User: The target is ribosomal protein L11 methyltransferase from a termite gut metagenome, possibly just one domain of it.

Target sequence: MNYLEFTFHTIPSTEIIHDVLSAVLGEVGFDSFMEHECGIKGYIPKEAFNKEAMEEALRDFPLDDVRISYIWQEAEDKDWNEEWEKNRQ

Starting minibinder: SEVTRRVAKIAQELLDLMAKKKDMSYERARDKFIRILANILLRRFPMLRMSEEVREALRQVIRGYFPDLVDSIVREVAEKFYELQREKLAQ

Here is the predicted structure of the unmutated complex.
């Protein structure tokens, strides 16, 4: 499945703010998250991604005084077998 | 229990932060709290049971912010949590 990887930064950067951000993003189709310095990484299938829905959810963030920024890229679809084969050699 | 204490702490921290938000109606704050808390609990404690111990701990926290809606909010959090848990396990 083809994924987009978003890297979110928050100011301030706290565990509870990252939890709230993950919860908000989960409601707009993100299905997994990773801890990241000063934020989180979020993953969403390309087919589920709706930029308007995500940005509206971020504008409607339930906490005041939280600045959220992000960048994104296509998640590297590493072939697990490719990594496995490289290690065999 | 340790899980119950952690659940109550998360709920308390979330409510403390949400209470600072200006221009959010009582009803909207209630609805957002229910959805957000259920999602956080699923991520943090995917096998959590909404036992009476957990529900009572949530009531104690919620009473300070929504004194007239405590029982309904706890019920709705539990319902949403199990809905999300069931959806995740079906994947």
């Amino acid at each position: 499945m083809n994924y987009l990887e978003f890297t979110f930064h928050t100011i301030p950067s706290t565990e509870i703010i990252h939890d709230v951000l993950s919860a908000v993003l989960g409601e707009v189709g993100f299905d997994s998250f990773m801890e990241h310095e000063c934020g989180i990484k979020g993953y969403i299938p390309k087919e589920a991604f709706n930029k308007e829905a995500m940005e509206e959810a971020l504008r409607d963030f339930p906490l005041d005084d939280v600045r959220i920024s992000y960048i994104w890229q296509e998640a590297e679809d590493k072939d697990w077998n490719e990594e496995w084969e490289k290690n065999r050699q | 229990s340790e899980v119950t204490r952690r659940v109550a702490k998360i709920a308390q921290e979330l409510l403390d932060l949400m209470a600072k938000k200006k221009d959010m109606s009582y009803e909207r704050a209630r609805d957002k709290f229910i959805r957000i808390l259920a999602n956080i609990l699923l991520r943090r404690f995917p096998m959590l049971r909404m036992s009476e111990e957990v529900r009572e701990a949530l009531r104690q926290v919620i009473r300070g912010y929504f004194p007239d809606l405590v029982d309904s909010i706890v019920r709705e959090v539990a319902e949403k949590f199990y809905e999300l848990q069931r959806e995740k396990l079906a994947q």

Advisor: All structures and outcomes here are computed, so every statement about binding is a prediction drawn from a modeled interface, not a measurement.

User: The first step is M24I. What does it do?

Advisor: The binder's M24 sits in a loop and only grazes target P62. With the replacement, predicted binding is essentially unchanged. Isoleucine makes no lasting contact, which suggests the methionine contributes little. The starting design remains the template.

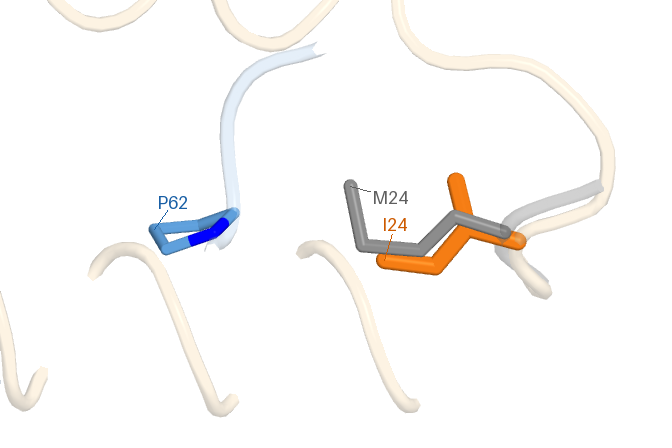
M24I near target P62, with the old side chain in gray, the new one in orange and target residues in blue. In every panel, a dashed line is a polar contact in that particular model; the description keeps to bonds found in a majority of the models.

User: What about E13D+K21Y?

Advisor: Binder E13, in the first helix, rests on target I16. The loop residue K21 hydrogen-bonds to the backbone of target F61, packs against P62 and D64, and forms a salt bridge with D64. The pair is predicted to bind much worse. D13 still reaches I16, but Y21 only packs along target L63, D64 and D65, and several polar contacts elsewhere disappear. Losing the lysine's charge is a plausible cause, though the two replacements are not separated.

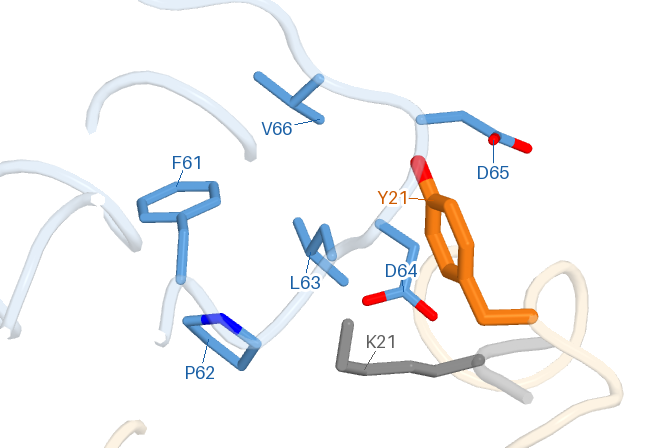
K21Y beside target residues F61 through V66.

User: And I40H+R43H, in the second helix?

Advisor: Binder I40 lies against target D19 and V20, while R43 bridges to target D19 and E35 and touches S22. This variant comes out far behind in the prediction. It has no reliable pose, so its contacts cannot be read. Giving up a hydrophobic side chain and a positive charge together may cost too much.

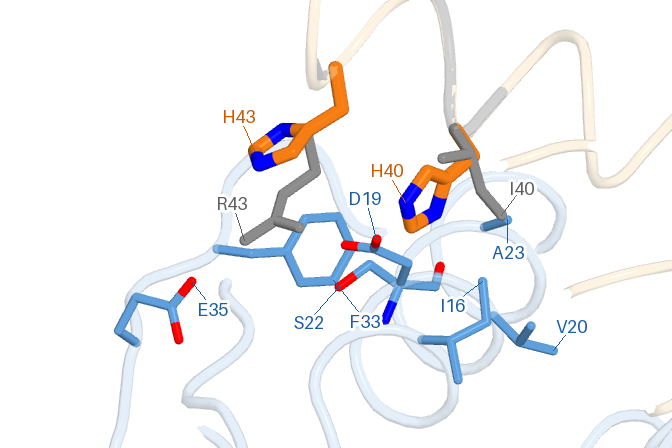
I40H+R43H laid onto the template's pose, near target D19, V20, S22 and E35.

User: How does M24L+I40V fare?

Advisor: Binder M24 has its glancing contact with target P62, and I40 covers target D19 and V20. The combination is expected to hurt considerably. L24 still just brushes P62, while V40 keeps D19 and loses V20. Binder K32 also loses its hydrogen bond to the target's D60 backbone. Since position 24 has already tolerated a change, I suspect that valine, one carbon shorter, leaves a gap.

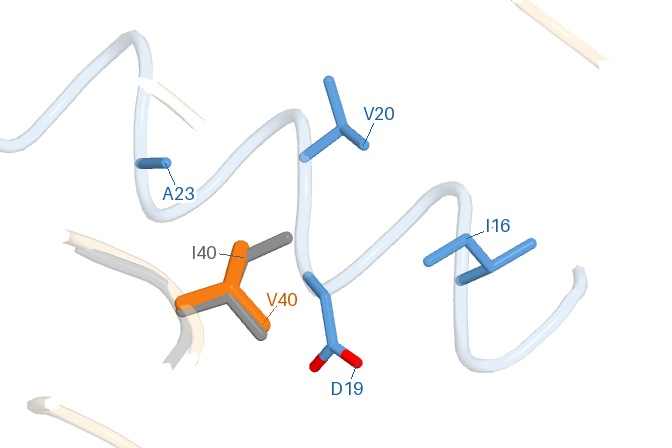
I40V with target I16, D19, V20 and A23.

User: What happens with K21M alone?

Advisor: This replaces the binder lysine that bonds to the target's F61 backbone and pairs with D64. It is predicted to weaken binding sharply. Methionine packs against target P62, L63 and D64, but makes neither polar interaction. The two side chains are similar in length, so the lysine's charged tip appears to be what matters.

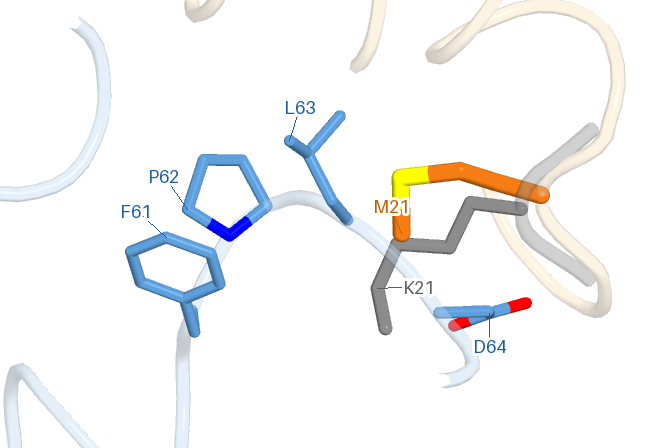
K21M against target F61, P62, L63 and D64.

User: Next is D23G+Y26R. What do those residues touch?

Advisor: Neither binder D23, in the loop, nor Y26, in the second helix, has a steady target contact. The pair comes out ahead in the prediction and becomes the template. The new residues make no steady contact either, so contacts do not explain the gain. A more positive binder may suit this acidic surface, or glycine may relax the loop, but neither replacement can be credited alone.

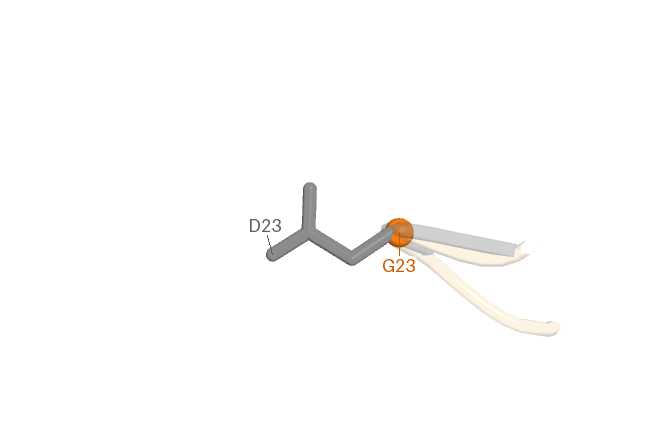
The binder's D23G, with no target residue close enough to be drawn.

User: What does K20R do on that template?

Advisor: Binder K20, in the first helix, is only just within reach of target D64. The prediction is about level. Arginine keeps both the charge and the marginal contact, so it seems to offer nothing new, and K20 stays.

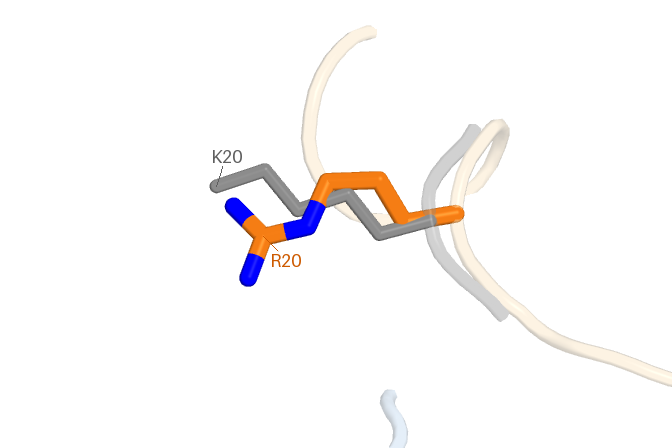
The binder's K20R, with no target residue near enough to show.

User: And the opposite exchange, R44K?

Advisor: In the second helix, binder R44 packs on target E15 and forms salt bridges with E15, D19 and E35. Predicted binding hardly moves. Lysine keeps the bridges to E15 and D19 and packs on D19, so either positive side chain seems adequate for this acidic cluster. The template retains R44.

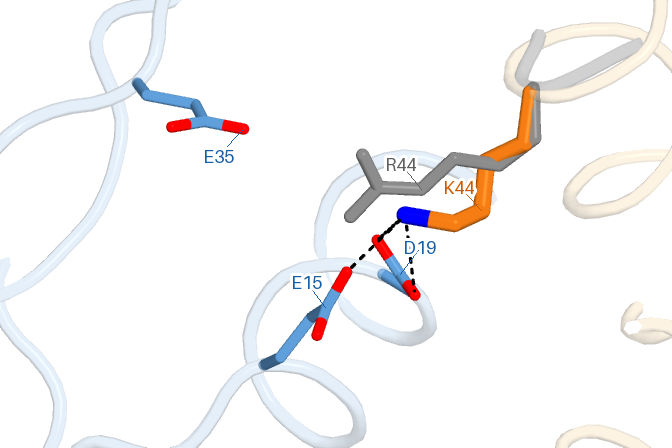
R44K among target E15, D19 and E35.

User: What about N39R?

Advisor: Binder N39, also in the second helix, touches target A23 and hydrogen-bonds to E27. The replacement is predicted to strengthen binding, and it joins G23 and R26 in the template. Arginine lies across target A23, G26 and E27, and binder R43 now packs on target F33. The longer side chain probably covers more of the target's helix. Its charge may also help near E27, although no salt bridge appears.

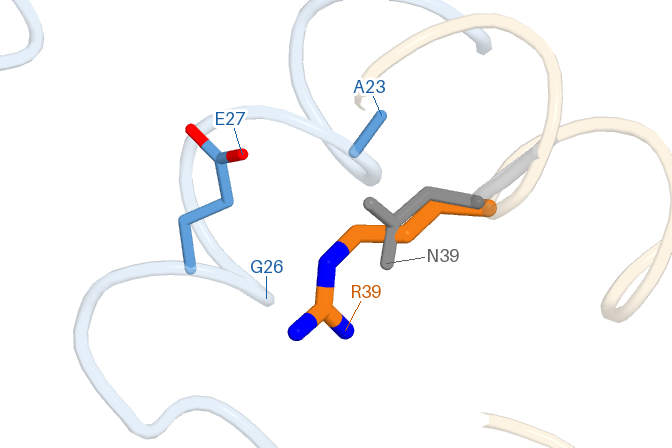
N39R alongside target A23, G26 and E27.

User: How about L17I+R39I?

Advisor: Binder L17, in the first helix, contacts target I16 and L63, and R39 spans target A23, G26 and E27. The variant is far inferior by the score, so the template stands. I17 keeps both partners, but I39 misses G26, and binder I36 loses target A23. A short, uncharged branch may be a poor substitute for arginine, though the change at 17 could contribute.

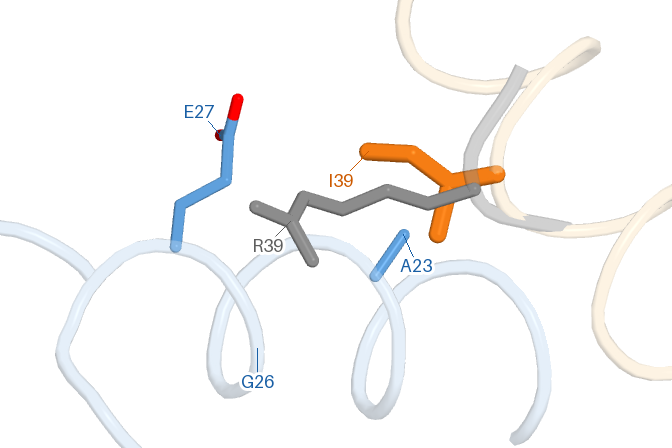
R39I with target A23, G26 and E27.

User: What comes of E13M+K22H?

Advisor: Binder E13 leans on target I16, and the loop residue K22 hydrogen-bonds to target D64 through its own backbone. The result is roughly a tie in the prediction. Both contacts survive, which makes sense at 22, since a backbone bond needs no particular side chain. Neither replacement is kept.

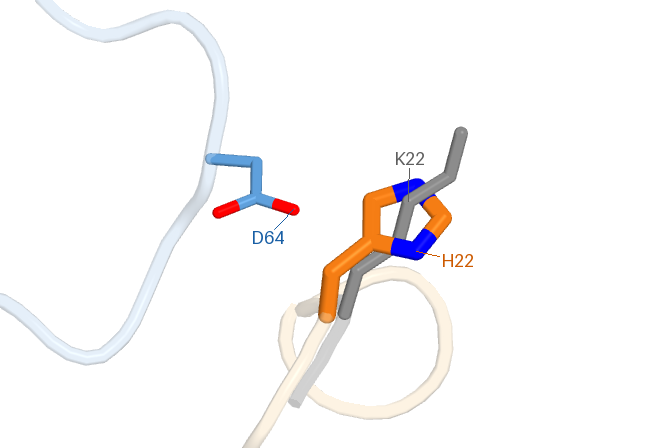
K22H next to target D64.

User: And K32Y+I36T?

Advisor: Both sit in the binder's second helix. K32 forms a salt bridge with target D60 and a hydrogen bond to its backbone, while I36 packs against target V20, A23 and P62. This variant is predicted to bind far worse. Y32 keeps the hydrogen bond and touches P62 but has no salt bridge, and T36 loses P62. Either the missing charge or the smaller, polar threonine on a hydrophobic patch could be responsible.

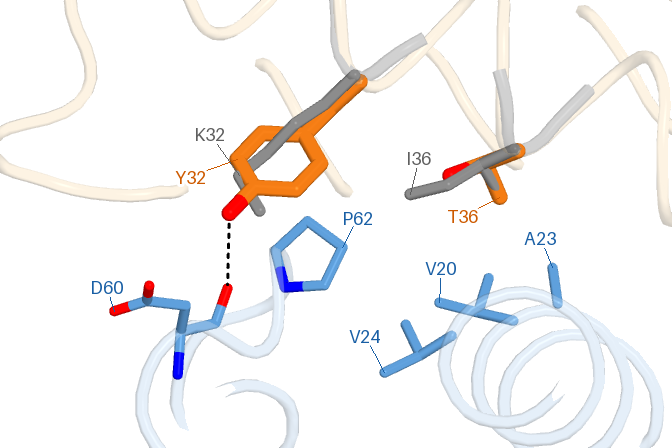
K32Y+I36T with target V20, A23, V24, D60 and P62.

User: What does I40K do by itself?

Advisor: Binder I40 packs on target D19 and V20. Lysine here is expected to hurt badly, and the modeling settles on no trustworthy pose. Although D19 is acidic, the position probably needs close hydrophobic packing against V20, where a charge would be costly to bury. This shows that changing 40 alone is enough for a large predicted loss.

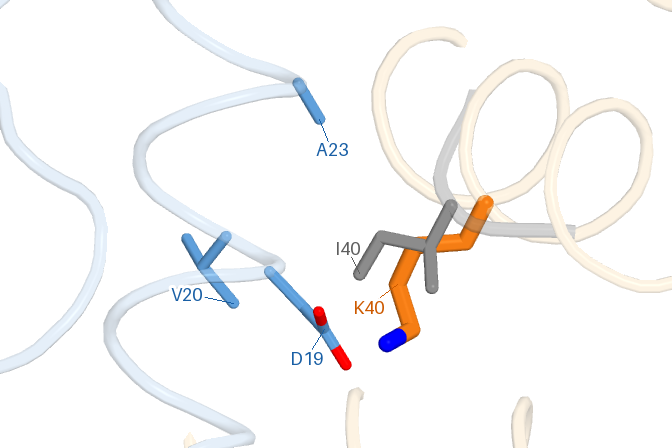
I40K near target D19, V20 and A23.

User: Then what about K22E+I40L?

Advisor: Binder K22 makes its backbone bond to target D64, and I40 sits on target D19 and V20. The pair comes out behind in the prediction. E22 preserves the bond, but L40, like valine earlier, holds D19 and loses V20. That hints that isoleucine's shape matters as well as its hydrophobicity, though a new negative charge near D64 may share the blame.

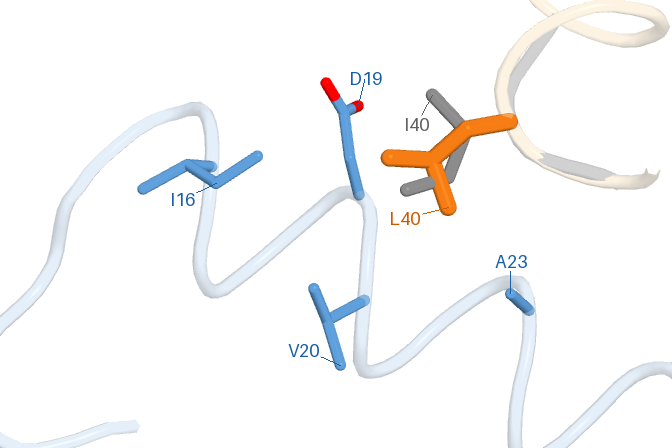
I40L with target I16, D19, V20 and A23.

User: How does K32H+R39H compare?

Advisor: Binder K32 holds target D60 by a salt bridge and a hydrogen bond, and R39 covers target A23, G26 and E27. Together the replacements are predicted to weaken binding. H32 gives up both links to D60 and packs on target P62, whereas H39 keeps all three partners and adds a hydrogen bond to E27. The contacts point toward position 32, but both sites trade a positive charge for a mostly neutral ring.

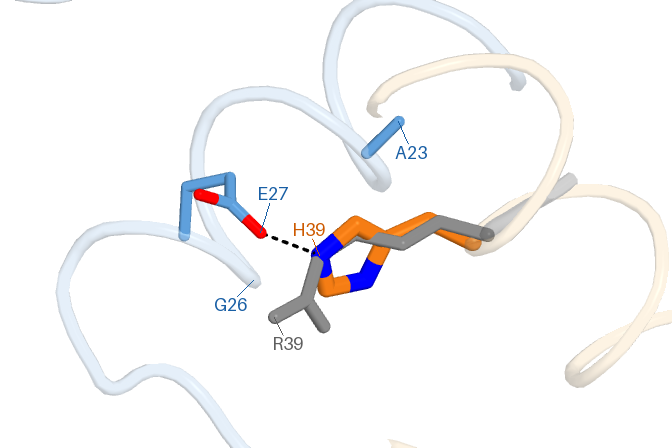
R39H beside target A23, G26 and E27.

User: What is the effect of L17Y+I36F?

Advisor: Binder L17 touches target I16 and L63, and I36 touches target V20, A23 and P62. The aromatic pair is inferior by the score. Y17 keeps its partners, while F36 picks up target V24 and E27 but leaves V20. The rings may be too bulky to seat well, so reaching more residues need not mean a better fit. Their separate effects are unknown.

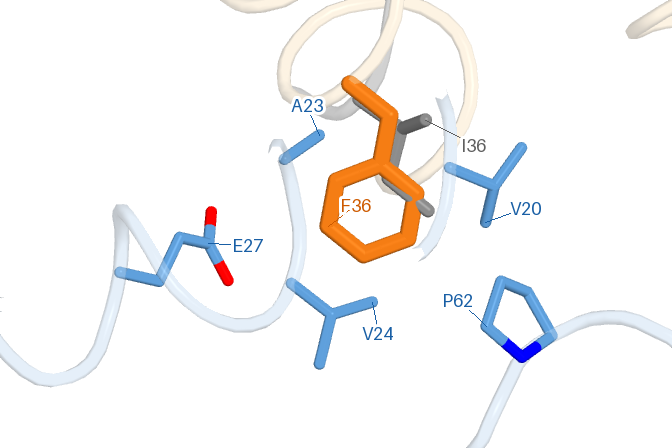
I36F among target V20, A23, V24, E27 and P62.

User: And L14I+R43L?

Advisor: Binder L14, in the first helix, skims target I16 and V20. In the current template, R43 packs on target F33 and no longer has its original salt bridges. The prediction shows no real difference, and the template is unchanged. I14 packs on I16, while L43 merely brushes target D19 and S22. The F33 contact looks dispensable, unless a small gain at 14 offsets its loss.

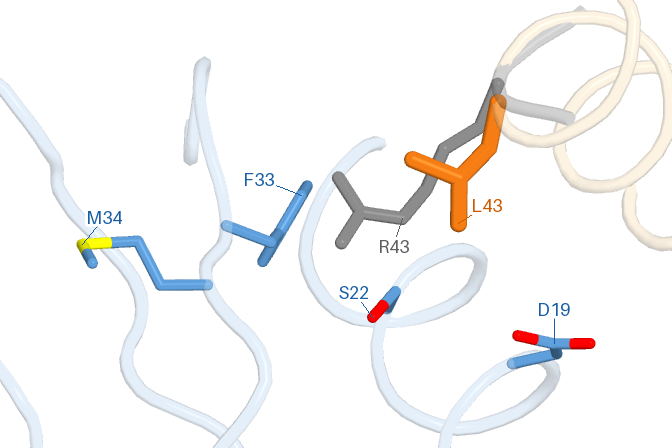
R43L near target D19, S22, F33 and M34.

User: What about L17A+K22Q?

Advisor: Binder L17 rests on target I16 and L63, and K22 bonds through its backbone to target D64. This variant is predicted to bind about as well as the template and is not adopted. A17 loses I16 but keeps L63, and Q22 retains the backbone bond. Position 17 apparently does not need a large side chain, at least in this pairing.

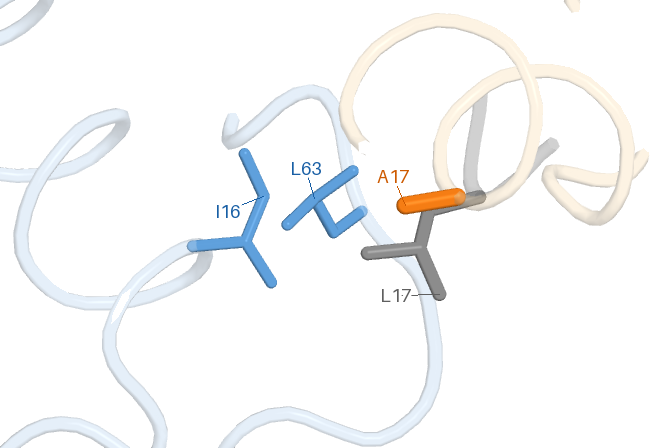
L17A with target I16 and L63.

User: What happens with K21E+R44A?

Advisor: Binder K21 packs along target P62, L63 and D64, bonds to the F61 backbone and pairs with D64. R44 forms salt bridges with target E15 and D19. The variant falls far behind in the prediction. E21 bonds to the D64 backbone but sets like charges side by side, and A44 has no steady contact. Salt bridges vanish at both ends of the interface. Losing K21 could suffice, judging from K21M, so the cost of R44A remains uncertain.

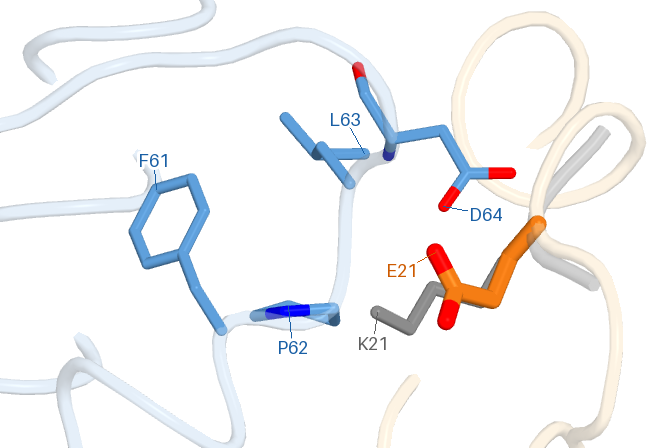
K21E against target F61, P62, L63 and D64.

User: Which design is best overall?

Advisor: The template carrying D23G+Y26R+N39R. It is predicted to bind far better than the starting design, and its interface is modeled with confidence.

Final sequence: SEVTRRVAKIAQELLDLMAKKKGMSRERARDKFIRILARILLRRFPMLRMSEEVREALRQVIRGYFPDLVDSIVREVAEKFYELQREKLAQ

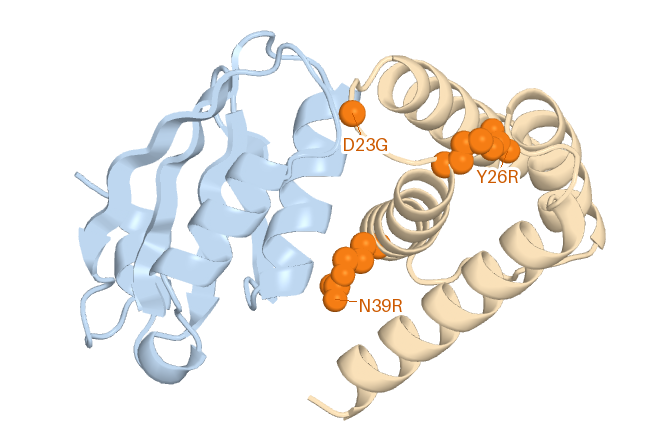
The final complex, with the target in pale blue, the binder in pale orange and the side chains that differ from the start as orange spheres.

User: So what does this target want from a binder?

Advisor: The predictions favor a snug hydrophobic center flanked by positive charges. In the center, they prefer isoleucine at binder positions 36 and 40, covering target V20, A23 and P62. Every variant at either position loses its V20 contact or its reliable pose, although only I40K is tested alone.

Around that center, the clearest preferences are binder K21, which engages the target's F61 backbone and D64, and R39, which lies over target A23, G26 and E27. Binder K32 at target D60 and an arginine or lysine at 44, facing target E15 and D19, also look worth keeping, on less direct evidence. Binder R28 and R35 pair with target D60 and E27 but are never varied. G23 and R26 are favored together, without steady contact.

Binder positions 13, 14, 17, 20, 22, 24 and 43 each accept at least one replacement with little predicted effect. The predictions argue against removing or reversing the charge at 21, putting a charge at 40, and probably any smaller, bulkier or differently branched side chain in the hydrophobic center.